Binder variants against a hemerythrin-like protein

The target is a hemerythrin-like domain-containing protein from Rhodospirillales.

Target sequence: MRPTDTYRKHHQELRAIADRIEAVLDAAAIARDPTAAALAVRELFGKFSIHLALEDNSLYPRCLRHDDDGLRRVAQRFQTEMGDLGQRFDTYKRSWPGPLAITRDPPRFVADTIAMLQQLKARVGREESEFYDLVDKVA

Starting minibinder sequence: SLSAKELASILAFAFRKEARQAAESGDEEAGEASLLAAMFPFADVVGMVGHDFDEVVREVRKNLSPDEWEVFRKALDRHRRAKQ

A model of the two together, with the target as the first chain:
Amino acid sequence: MRPTDTYRKHHQELRAIADRIEAVLDAAAIARDPTAAALAVRELFGKFSIHLALEDNSLYPRCLRHDDDGLRRVAQRFQTEMGDLGQRFDTYKRSWPGPLAITRDPPRFVADTIAMLQQLKARVGREESEFYDLVDKVA
Amino acid sequence: SLSAKELASILAFAFRKEARQAAESGDEEAGEASLLAAMFPFADVVGMVGHDFDEVVREVRKNLSPDEWEVFRKALDRHRRAKQ
């Protein structure tokens, strides 16, 4: 078992949720019935929140204190570059708490959701290829 | 490595934030569904780190107010039923 296997499993689950959300991002269909989209986004709310908390409060602090200079520099760079994703996610959650909010402006919900999923996928992909691989190597 | 106490503190913090946001949304059903969904990665992380699940849950309780604990306990009970 690699040191990052738990985080990589969370990434797999988040990608699956993102794919399910993308499959239902049709503004006209959502205007008629937001239930599937609301449920899928709600699953993202819970699972992504836990993942971010573990990274921000355990993984990153440990890497920032690690003896390996290279790991510390990569962790610092990722923390800096990926900085406000949690804040952007919180703003997204406040905008779309449930079906009523979604049906008030389905086109904006779709646009906001695409943007949020693109940011999530970008973070997940770069963490795995640049950060997690290094954590696993030097650990 | 991550102790049960440290893990519980992180999970309680994340759960408390989710519970606050759910309460602020005014949509109780949506909030409860989000909290239930959070239990699956919680259980996965506890198992993968190798801690006793009941021990971590006892430590989580120490980090939550009585009201927060009731919300957490309901989500946990629903999670356990979903796994049966």
């Amino acid at each position: 078992m690699r040191p990052t296997d738990t985080y990589r499993k969370h990434h797999q689950e988040l990608r699956a949720i993102a794919d399910r959300i993308e499959a239902v991002l049709d503004a006209a269909a959502i205007a008629r019935d937001p239930t599937a989209a609301a449920l899928a986004v709600r699953e993202l709310f819970g699972k992504f929140s836990i993942h971010l908390a573990l990274e921000d409060n355990s993984l990153y602090p440990r890497c920032l204190r690690h003896d390996d200079d290279g790991l510390r520099r990569v962790a610092q760079r990722f923390q800096t570059e990926m900085g406000d994703l949690g804040q952007r996610f919180d703003t997204y959650k406040r905008s779309w708490p449930g079906p009523l909010a979604i049906t008030r402006d389905p086109p904006r919900f779709v646009a906001d959701t695409i943007a949020m999923l693109q940011q999530l996928k970008a973070r997940v992909g770069r963490e795995e290829s640049e950060f997690y691989d290094l954590v696993d190597k030097v650990a | 490595s991550l102790s049960a106490k440290e893990l519980a503190s992180i999970l309680a913090f994340a759960f408390r934030k989710e519970a606050r946001q759910a309460a602020e949304s005014g949509d109780e059903e949506a909030g409860e569904a989000s909290l239930l969904a959070a239990m699956f990665p919680f259980a996965d992380v506890v198992g993968m780190v190798g801690h006793d699940f009941d021990e971590v849950v006892r430590e989580v309780r120490k980090n939550l107010s009585p009201d927060e604990w009731e919300v957490f306990r309901k989500a946990l009970d629903r999670h356990r039923r979903a796994k049966q």

All structures and binding changes described here are computational predictions, not experimental observations.

The first candidate puts Lys17→Asn into the binder's first helix and scores far below the starting design. Lys17 forms a salt bridge with the target's Asp90, which a shorter, neutral asparagine cannot reproduce. That is a plausible cause, although the variant cannot be placed reliably on the target. The starting design remains the template, the best design so far and the one on which each new candidate is built.

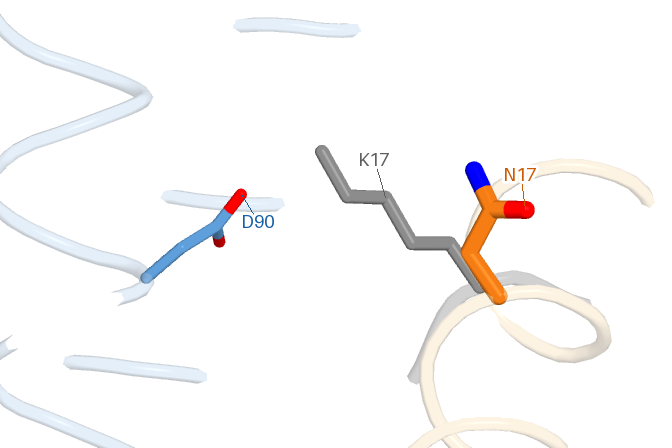
Lys17→Asn near the target's Asp90, with the old side chain in gray, the new one in orange and target residues in blue. Dashes in these pictures mark polar contacts in a single prediction; only those that persist from model to model count as bonds in the text.

With Ser9→Arg + Phe40→Met, predicted affinity rises. Position 9, in the first helix, has no stable contact as serine or arginine. In the second helix, Phe40 only grazes the target's Lys47, whereas the flexible methionine lies against both Glu13 and Lys47. The binder's Lys17 also settles against the target's Asp90. The contacts point toward position 40, but neither substitution is tested alone. Both enter the template.

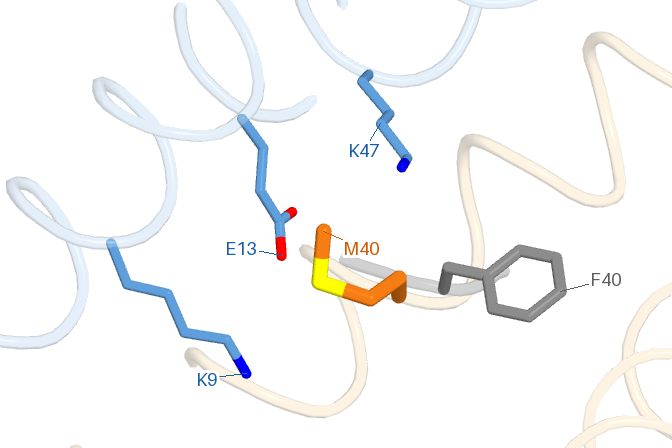
Phe40→Met, shown with the target's Lys9, Glu13 and Lys47.

Met48→Lys, farther along the second helix, is predicted to impair binding. Methionine rests against the target's Thr6 and Tyr7, while lysine gives up that packing and brings a positive charge close to the target's Lys9. The binder's Ala37 also loses touch with the target's Lys47. Charge repulsion is a likely contributor, and the template keeps methionine.

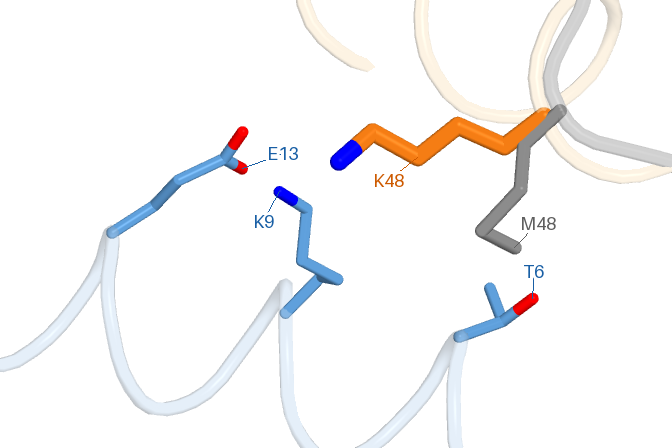
Met48→Lys with the target's Thr6, Lys9 and Glu13, the old binder overlaid on the new pose.

At the neighboring position, Val49→Tyr scores far above the template. Valine makes no lasting contact, but the larger tyrosine reaches the target's Thr6, and the binder shifts its pose. Its Gln21 gains a hydrogen bond to the target's Asp90, against which its Lys17 no longer packs. The target's Arg42 trades contacts with the binder's Ala30 for a hydrogen bond to Ser34 and packing with Ala37. The gain may reflect this reseating as well as the ring's own contact. Tyr49 is carried forward.

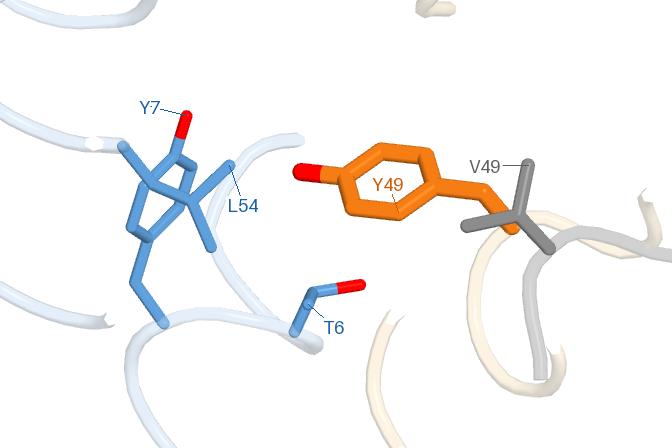
Val49→Tyr with the target's Thr6, Tyr7 and Leu54, the old binder overlaid on the new pose.

Leu2→Tyr + Ile10→Leu + Pro41→Ala leaves predicted affinity about where it was. In the binder's opening loop, Leu2 touches the target's Ser58; tyrosine spreads across Tyr7, Leu54 and Ser58, hydrogen bonding to Tyr7, Ser58 and the Leu54 backbone. Leu10 exchanges the target's Ala53 for Ser58, and Ala41 lacks proline's contact with the target's Ile50. Elsewhere in the binder, Leu11 and Phe13 gain contacts while Val45 and Met48 lose some. Gains and losses may cancel, and none of the substitutions is kept.

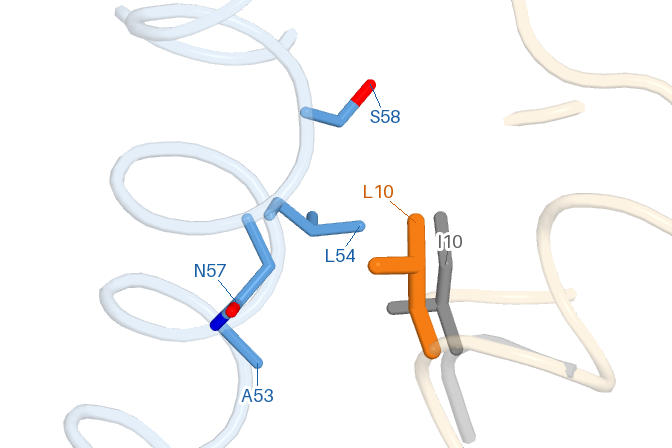
Ile10→Leu among the target's Ala53, Leu54, Asn57 and Ser58.

With Glu18→Lys in the first helix, the modelled interface deteriorates sharply. Glutamate lies against the target's Ser49, hydrogen bonds to it and forms a salt bridge with Lys93. Lysine merely brushes the target's Phe45, Gly46 and Ser49. Although the binder's Leu11 gains a contact, its Lys17 loses the bridge to Asp90 and its Ser34 the hydrogen bond to Arg42. A positive charge facing the target's Lys93 probably unsettles this polar patch, and Glu18 stays.

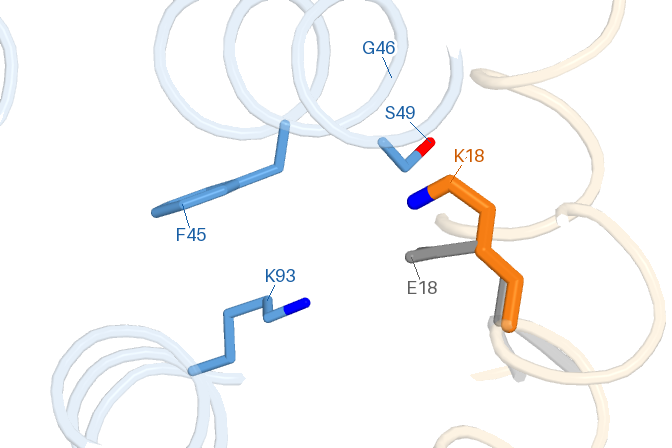
Glu18→Lys beside the target's Phe45, Gly46, Ser49 and Lys93.

The combination Leu7→Arg + Gln21→Met + Ala33→Leu scores far below the template and is set aside. In the template, Leu7 skims the target's Leu54, Gln21 hydrogen bonds to its Asp90 and Lys93, and Ala33 sits against its Arg42. Methionine lacks the amide that makes those bonds, which could account for some of the drop. With no trustworthy pose for the variant, however, the effect cannot be assigned to any one substitution.

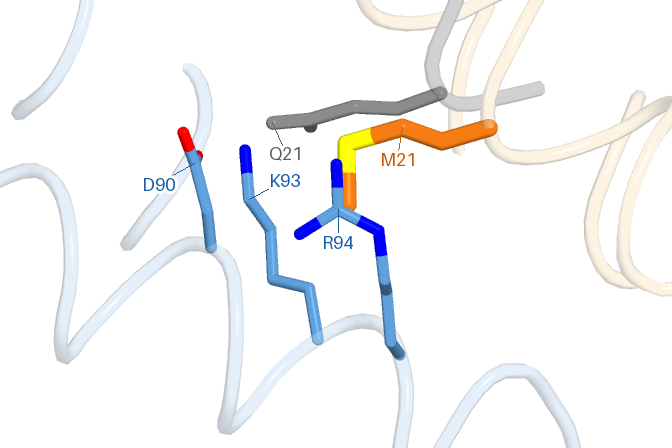
Gln21→Met, shown with the target's Asp90, Lys93 and Arg94.

Ile10→Met makes predicted affinity fall steeply. Isoleucine fits against the target's Ala53, Leu54 and Asn57, and methionine keeps only Leu54 and Asn57. The binder's Leu2 also leaves the target's Ser58, and its Ala33 and Ser34 lose interactions with the target's Arg42. Losing Ala53 is not a sufficient explanation, since the candidate containing Leu10 loses it too and holds level. A branched side chain may seat the first helix better than a flexible one. Ile10 is retained.

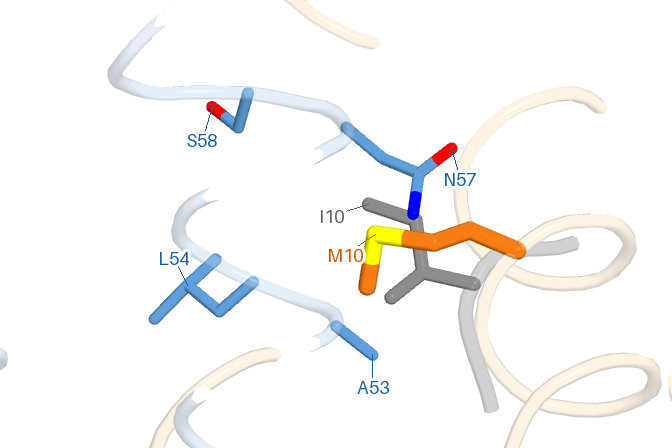
Ile10→Met with the target's Ala53, Leu54, Asn57 and Ser58.

Leu11→Lys + Tyr49→Pro is predicted to impair binding severely, and neither substitution is adopted. The variant has no dependable placement, so only the old contacts are available: Leu11 lightly touches the target's Ile50, and Tyr49 leans on its Thr6. Proline removes the aromatic ring and may distort the second helix, while lysine puts a charge near a hydrophobic residue. Either or both could be responsible.

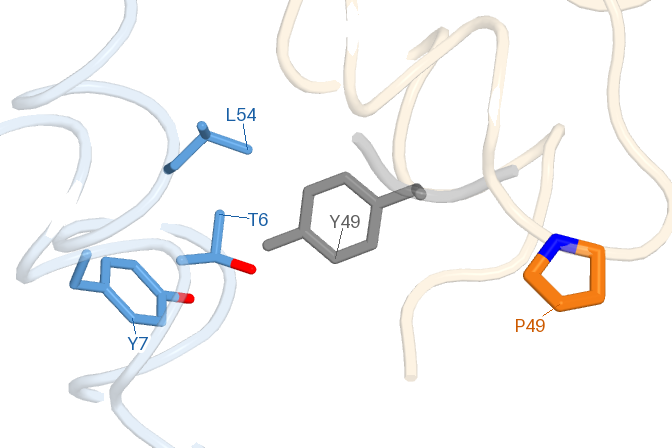
Tyr49→Pro with the target's Thr6, Tyr7 and Leu54, the variant superimposed on the earlier design's pose.

For Glu6→Ala + Arg9→Ala, both in the first helix, predicted affinity falls by a wide margin. Glu6 has no persistent partner on the target, Arg9 only just reaches its Asn57, and neither alanine makes a stable contact. The binder's Ser34 loses its hydrogen bond to the target's Arg42, but the contacts do not explain so large an effect. The template keeps both charged residues.

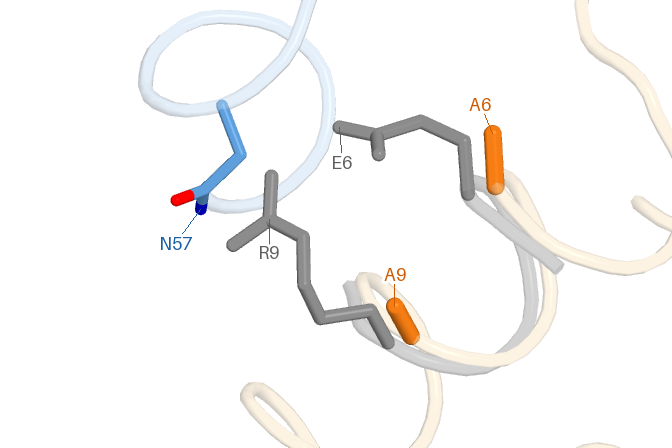
Glu6→Ala and Arg9→Ala, shown with the target's Asn57.

Ala38→Ser, in the middle of the second helix, scores about level with the template. Both small side chains make only glancing contact with the target's Ile50, and the binder's Pro41 loses its packing against that residue. The added hydroxyl appears to offer nothing to this nonpolar neighbor, and serine is not taken up.

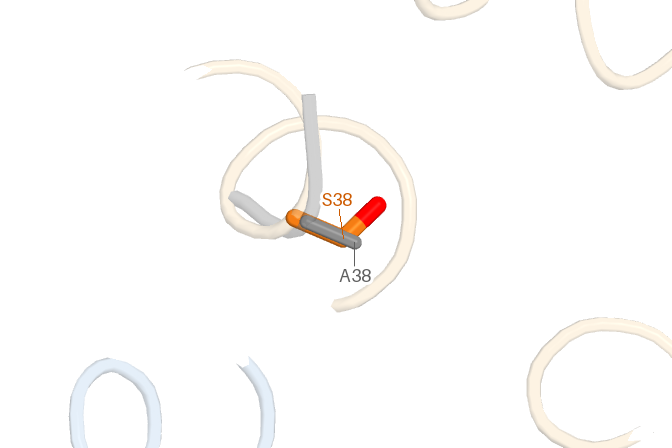
Ala38→Ser, with no target residue near enough to be drawn.

With Asp44→Leu, the modelled interface deteriorates greatly. This second-helix aspartate forms a salt bridge with the target's Lys47, whereas leucine scarcely meets Glu13 and Lys47. The binder's Pro41 again comes away from the target's Ile50. A hydrophobic side chain probably suits these charged surroundings poorly, though how much the bridge itself matters is unclear. Asp44 remains.

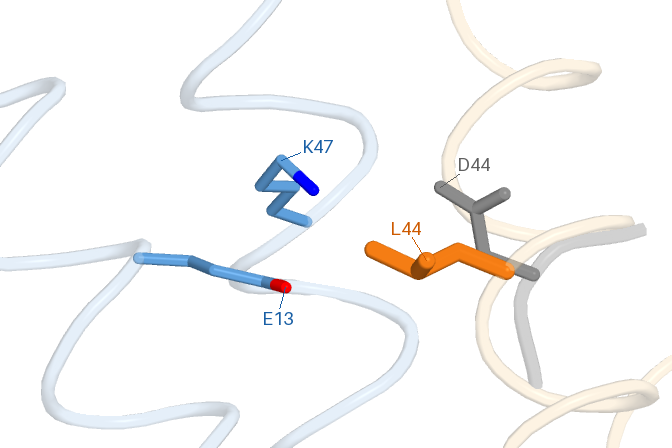
Asp44→Leu near the target's Glu13 and Lys47.

Ala38→Phe is predicted to improve binding and becomes part of the template. Where alanine hardly reaches the target's Ile50, the phenyl ring packs against it, and the binder's Leu11 now does so too. As serine makes little difference here, added hydrophobic bulk is the likely benefit. The salt bridge from the binder's Asp44 to the target's Lys47 disappears, suggesting that the penalty for Leu44 involves more than that bridge.

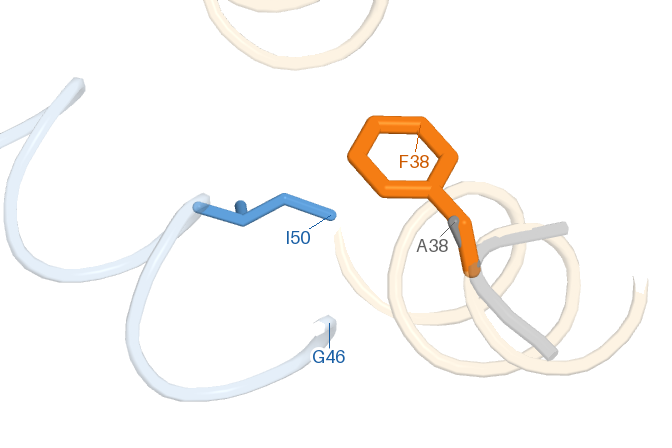
Ala38→Phe beside the target's Gly46 and Ile50.

Ile10→Phe + Gln21→Asp scores below this template and is dropped. Phe10 keeps the target's Leu54 and Asn57 but swaps Ala53 for Ser58, and the binder's Val45 loses contact with Leu54. In the template, Gln21 hydrogen bonds to the target's Lys93 and lies along Lys93 and Arg94. Aspartate makes a salt bridge with Lys93 but also sits close to the target's negatively charged Asp90. A neutral amide may suit these mixed charges better, although the bulky ring at position 10 could equally be the cause.

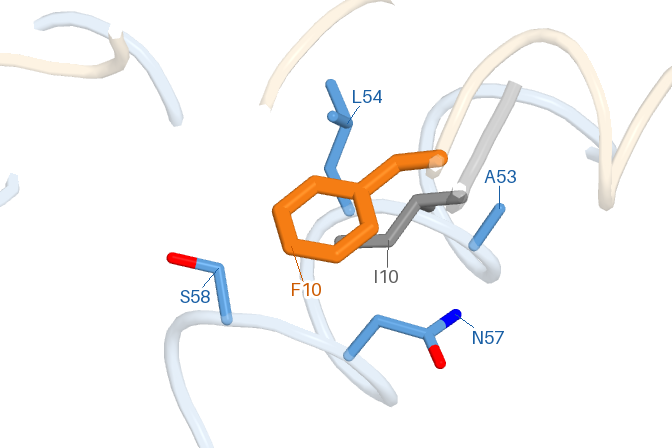
Ile10→Phe among the target's Ala53, Leu54, Asn57 and Ser58.

Val45→Ala has little effect on predicted affinity. Valine, in the second helix, contacts the target's Leu54, while alanine only skims its Ile50. The valine's contact therefore seems to contribute little, but removing it brings no advantage and the template is unchanged.

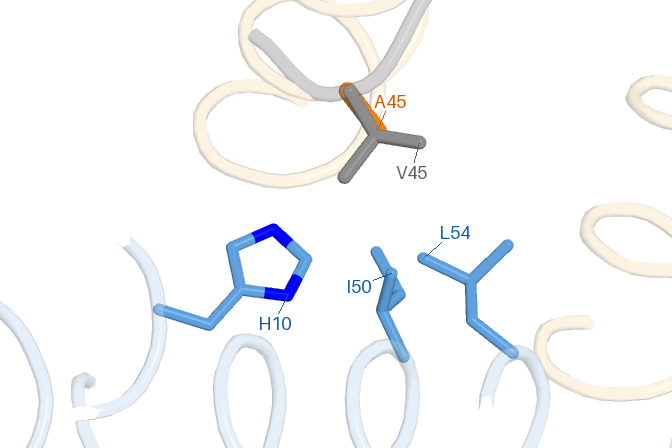
Val45→Ala with the target's His10, Ile50 and Leu54.

With Phe13→Leu + Met40→Phe + Met48→Asp, the modelled interface improves. Phe13 grazes the target's Ala53 and Asn57, and leucine just Asn57. Position 40, back to its starting residue, has no stable contact before or after. The clearest change is at position 48, where methionine's packing against the target's Thr6, Lys9 and His10 gives way to an aspartate that lies against Lys9, forms a salt bridge with it and hydrogen bonds to His10.

Asp48 also comes near the like charge of the target's Glu13, and the binder's Val45 leaves the target's Leu54. Pairing with Lys9 would fit both this gain and the earlier loss with Lys48, but aspartate is never tested alone. All three substitutions pass into the template.

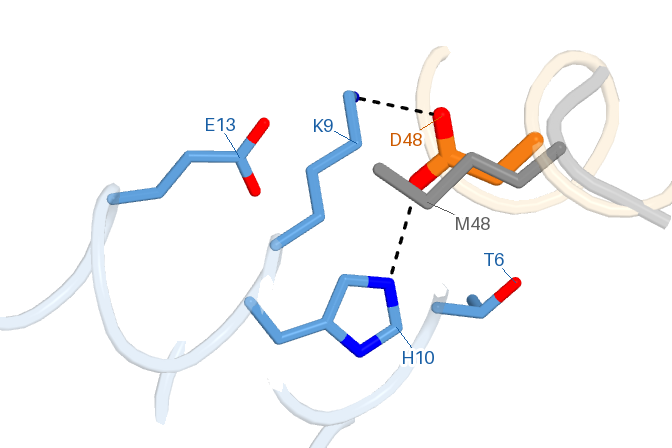
Met48→Asp, shown with the target's Thr6, Lys9, His10 and Glu13.

Ala33→Arg scores on a par with the template. This second-helix position rests against the target's Arg42 with either residue, and the longer side chain finds no new partner. The site appears to tolerate extra size and even a like charge, but alanine stays.

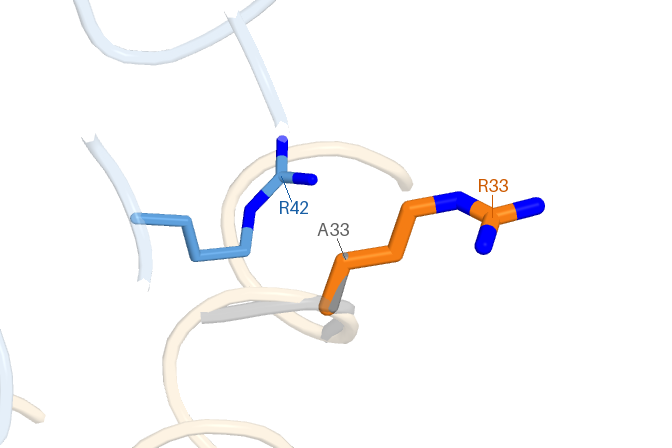
Ala33→Arg next to the target's Arg42.

Glu18→Met + Glu32→Arg leaves predicted binding essentially unchanged and is not carried forward. Methionine gives up the hydrogen bond to the target's Ser49 and the salt bridge with Lys93, instead lying against Phe45 and Ser49. Position 32 makes no lasting contact either way, and the binder's Ser34 loses its packing with the target's Arg42. Nonpolar contact may compensate for the polar bonds, which would suggest that Lys18 suffers from its charge and poor packing more than from the missing glutamate.

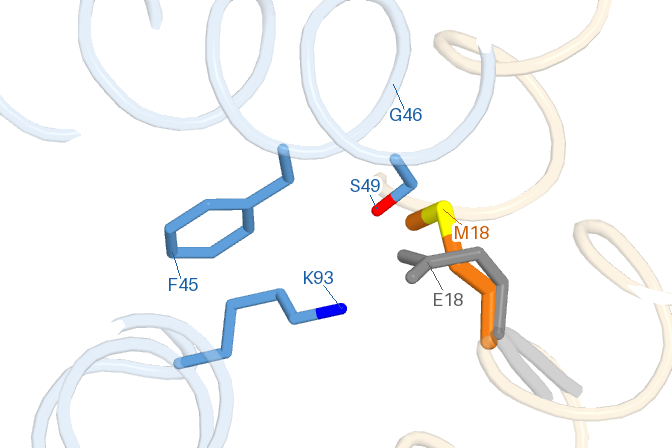
Glu18→Met with the target's Phe45, Gly46, Ser49 and Lys93.

With Asp27→Asn, in the loop between the first and second helices, the modelled interface is about as good as before. Both residues sit at the edge of contact with the target's Leu100, so the charge seems unimportant here. The binder's Ser34 again slips off the target's Arg42 without evident cost. The template keeps Asp27.

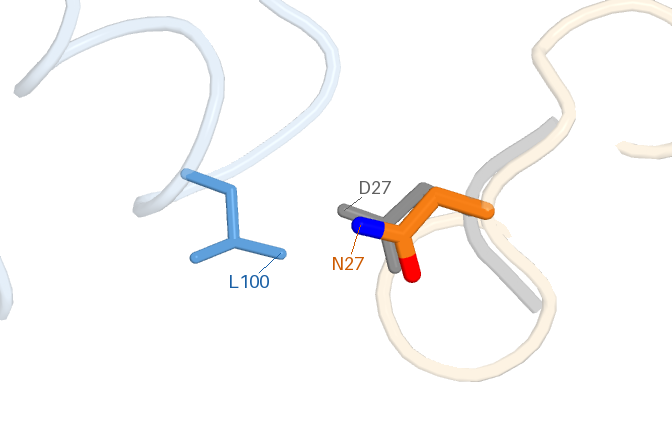
Asp27→Asn near the target's Leu100.

The best design overall is the template produced by Phe13→Leu + Met40→Phe + Met48→Asp. It differs from the start by Ser9→Arg + Phe13→Leu + Ala38→Phe + Met48→Asp + Val49→Tyr, scores far above it and has a confidently predicted interface.

Final sequence: SLSAKELARILALAFRKEARQAAESGDEEAGEASLLAFMFPFADVVGDYGHDFDEVVREVRKNLSPDEWEVFRKALDRHRRAKQ

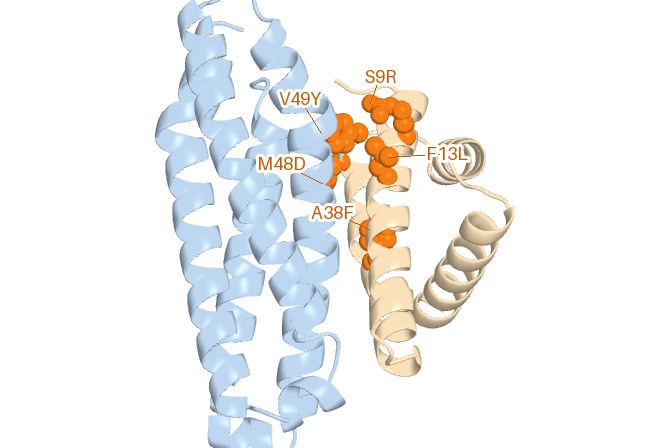
The whole final complex, with the target in pale blue, the binder in pale orange and side chains that differ from the start as orange spheres.

The predictions favor a binder that covers the target's Ile50 with nonpolar side chains, here Leu11, Ala14, Phe38, Pro41 and Val45. Position 38 rewards an aromatic ring over a small residue, while position 45 tolerates trimming. Nearby, the target's Ala53, Leu54 and Asn57 are well served by isoleucine at binder position 10. Tyrosine at position 49, reaching the target's Thr6, gives the largest predicted gain. Aspartate at position 48, facing the target's Lys9 and His10, also appears favorable, though the evidence comes from a combined candidate.

Around the target's Asp90, Lys93 and Ser49, the predictions favor lysine at binder position 17, glutamate at 18 (methionine appears tolerable) and probably glutamine at 21. They also favor keeping the binder's Asp44 and its Glu6 and Arg9 pair, even though these lack steady contacts in the final complex. Binder positions 27 and 33 accept the alternatives tried.

The binder substitutions to avoid, on these predictions, are lysine at 18 or 48, where it faces a target lysine, asparagine at 17, methionine at 10 and leucine at 44. Arg7, Phe10, Lys11, Met21, Asp21, Leu33 and Pro49 appear only in combinations that lower predicted affinity, so each warrants caution while its own effect remains unknown.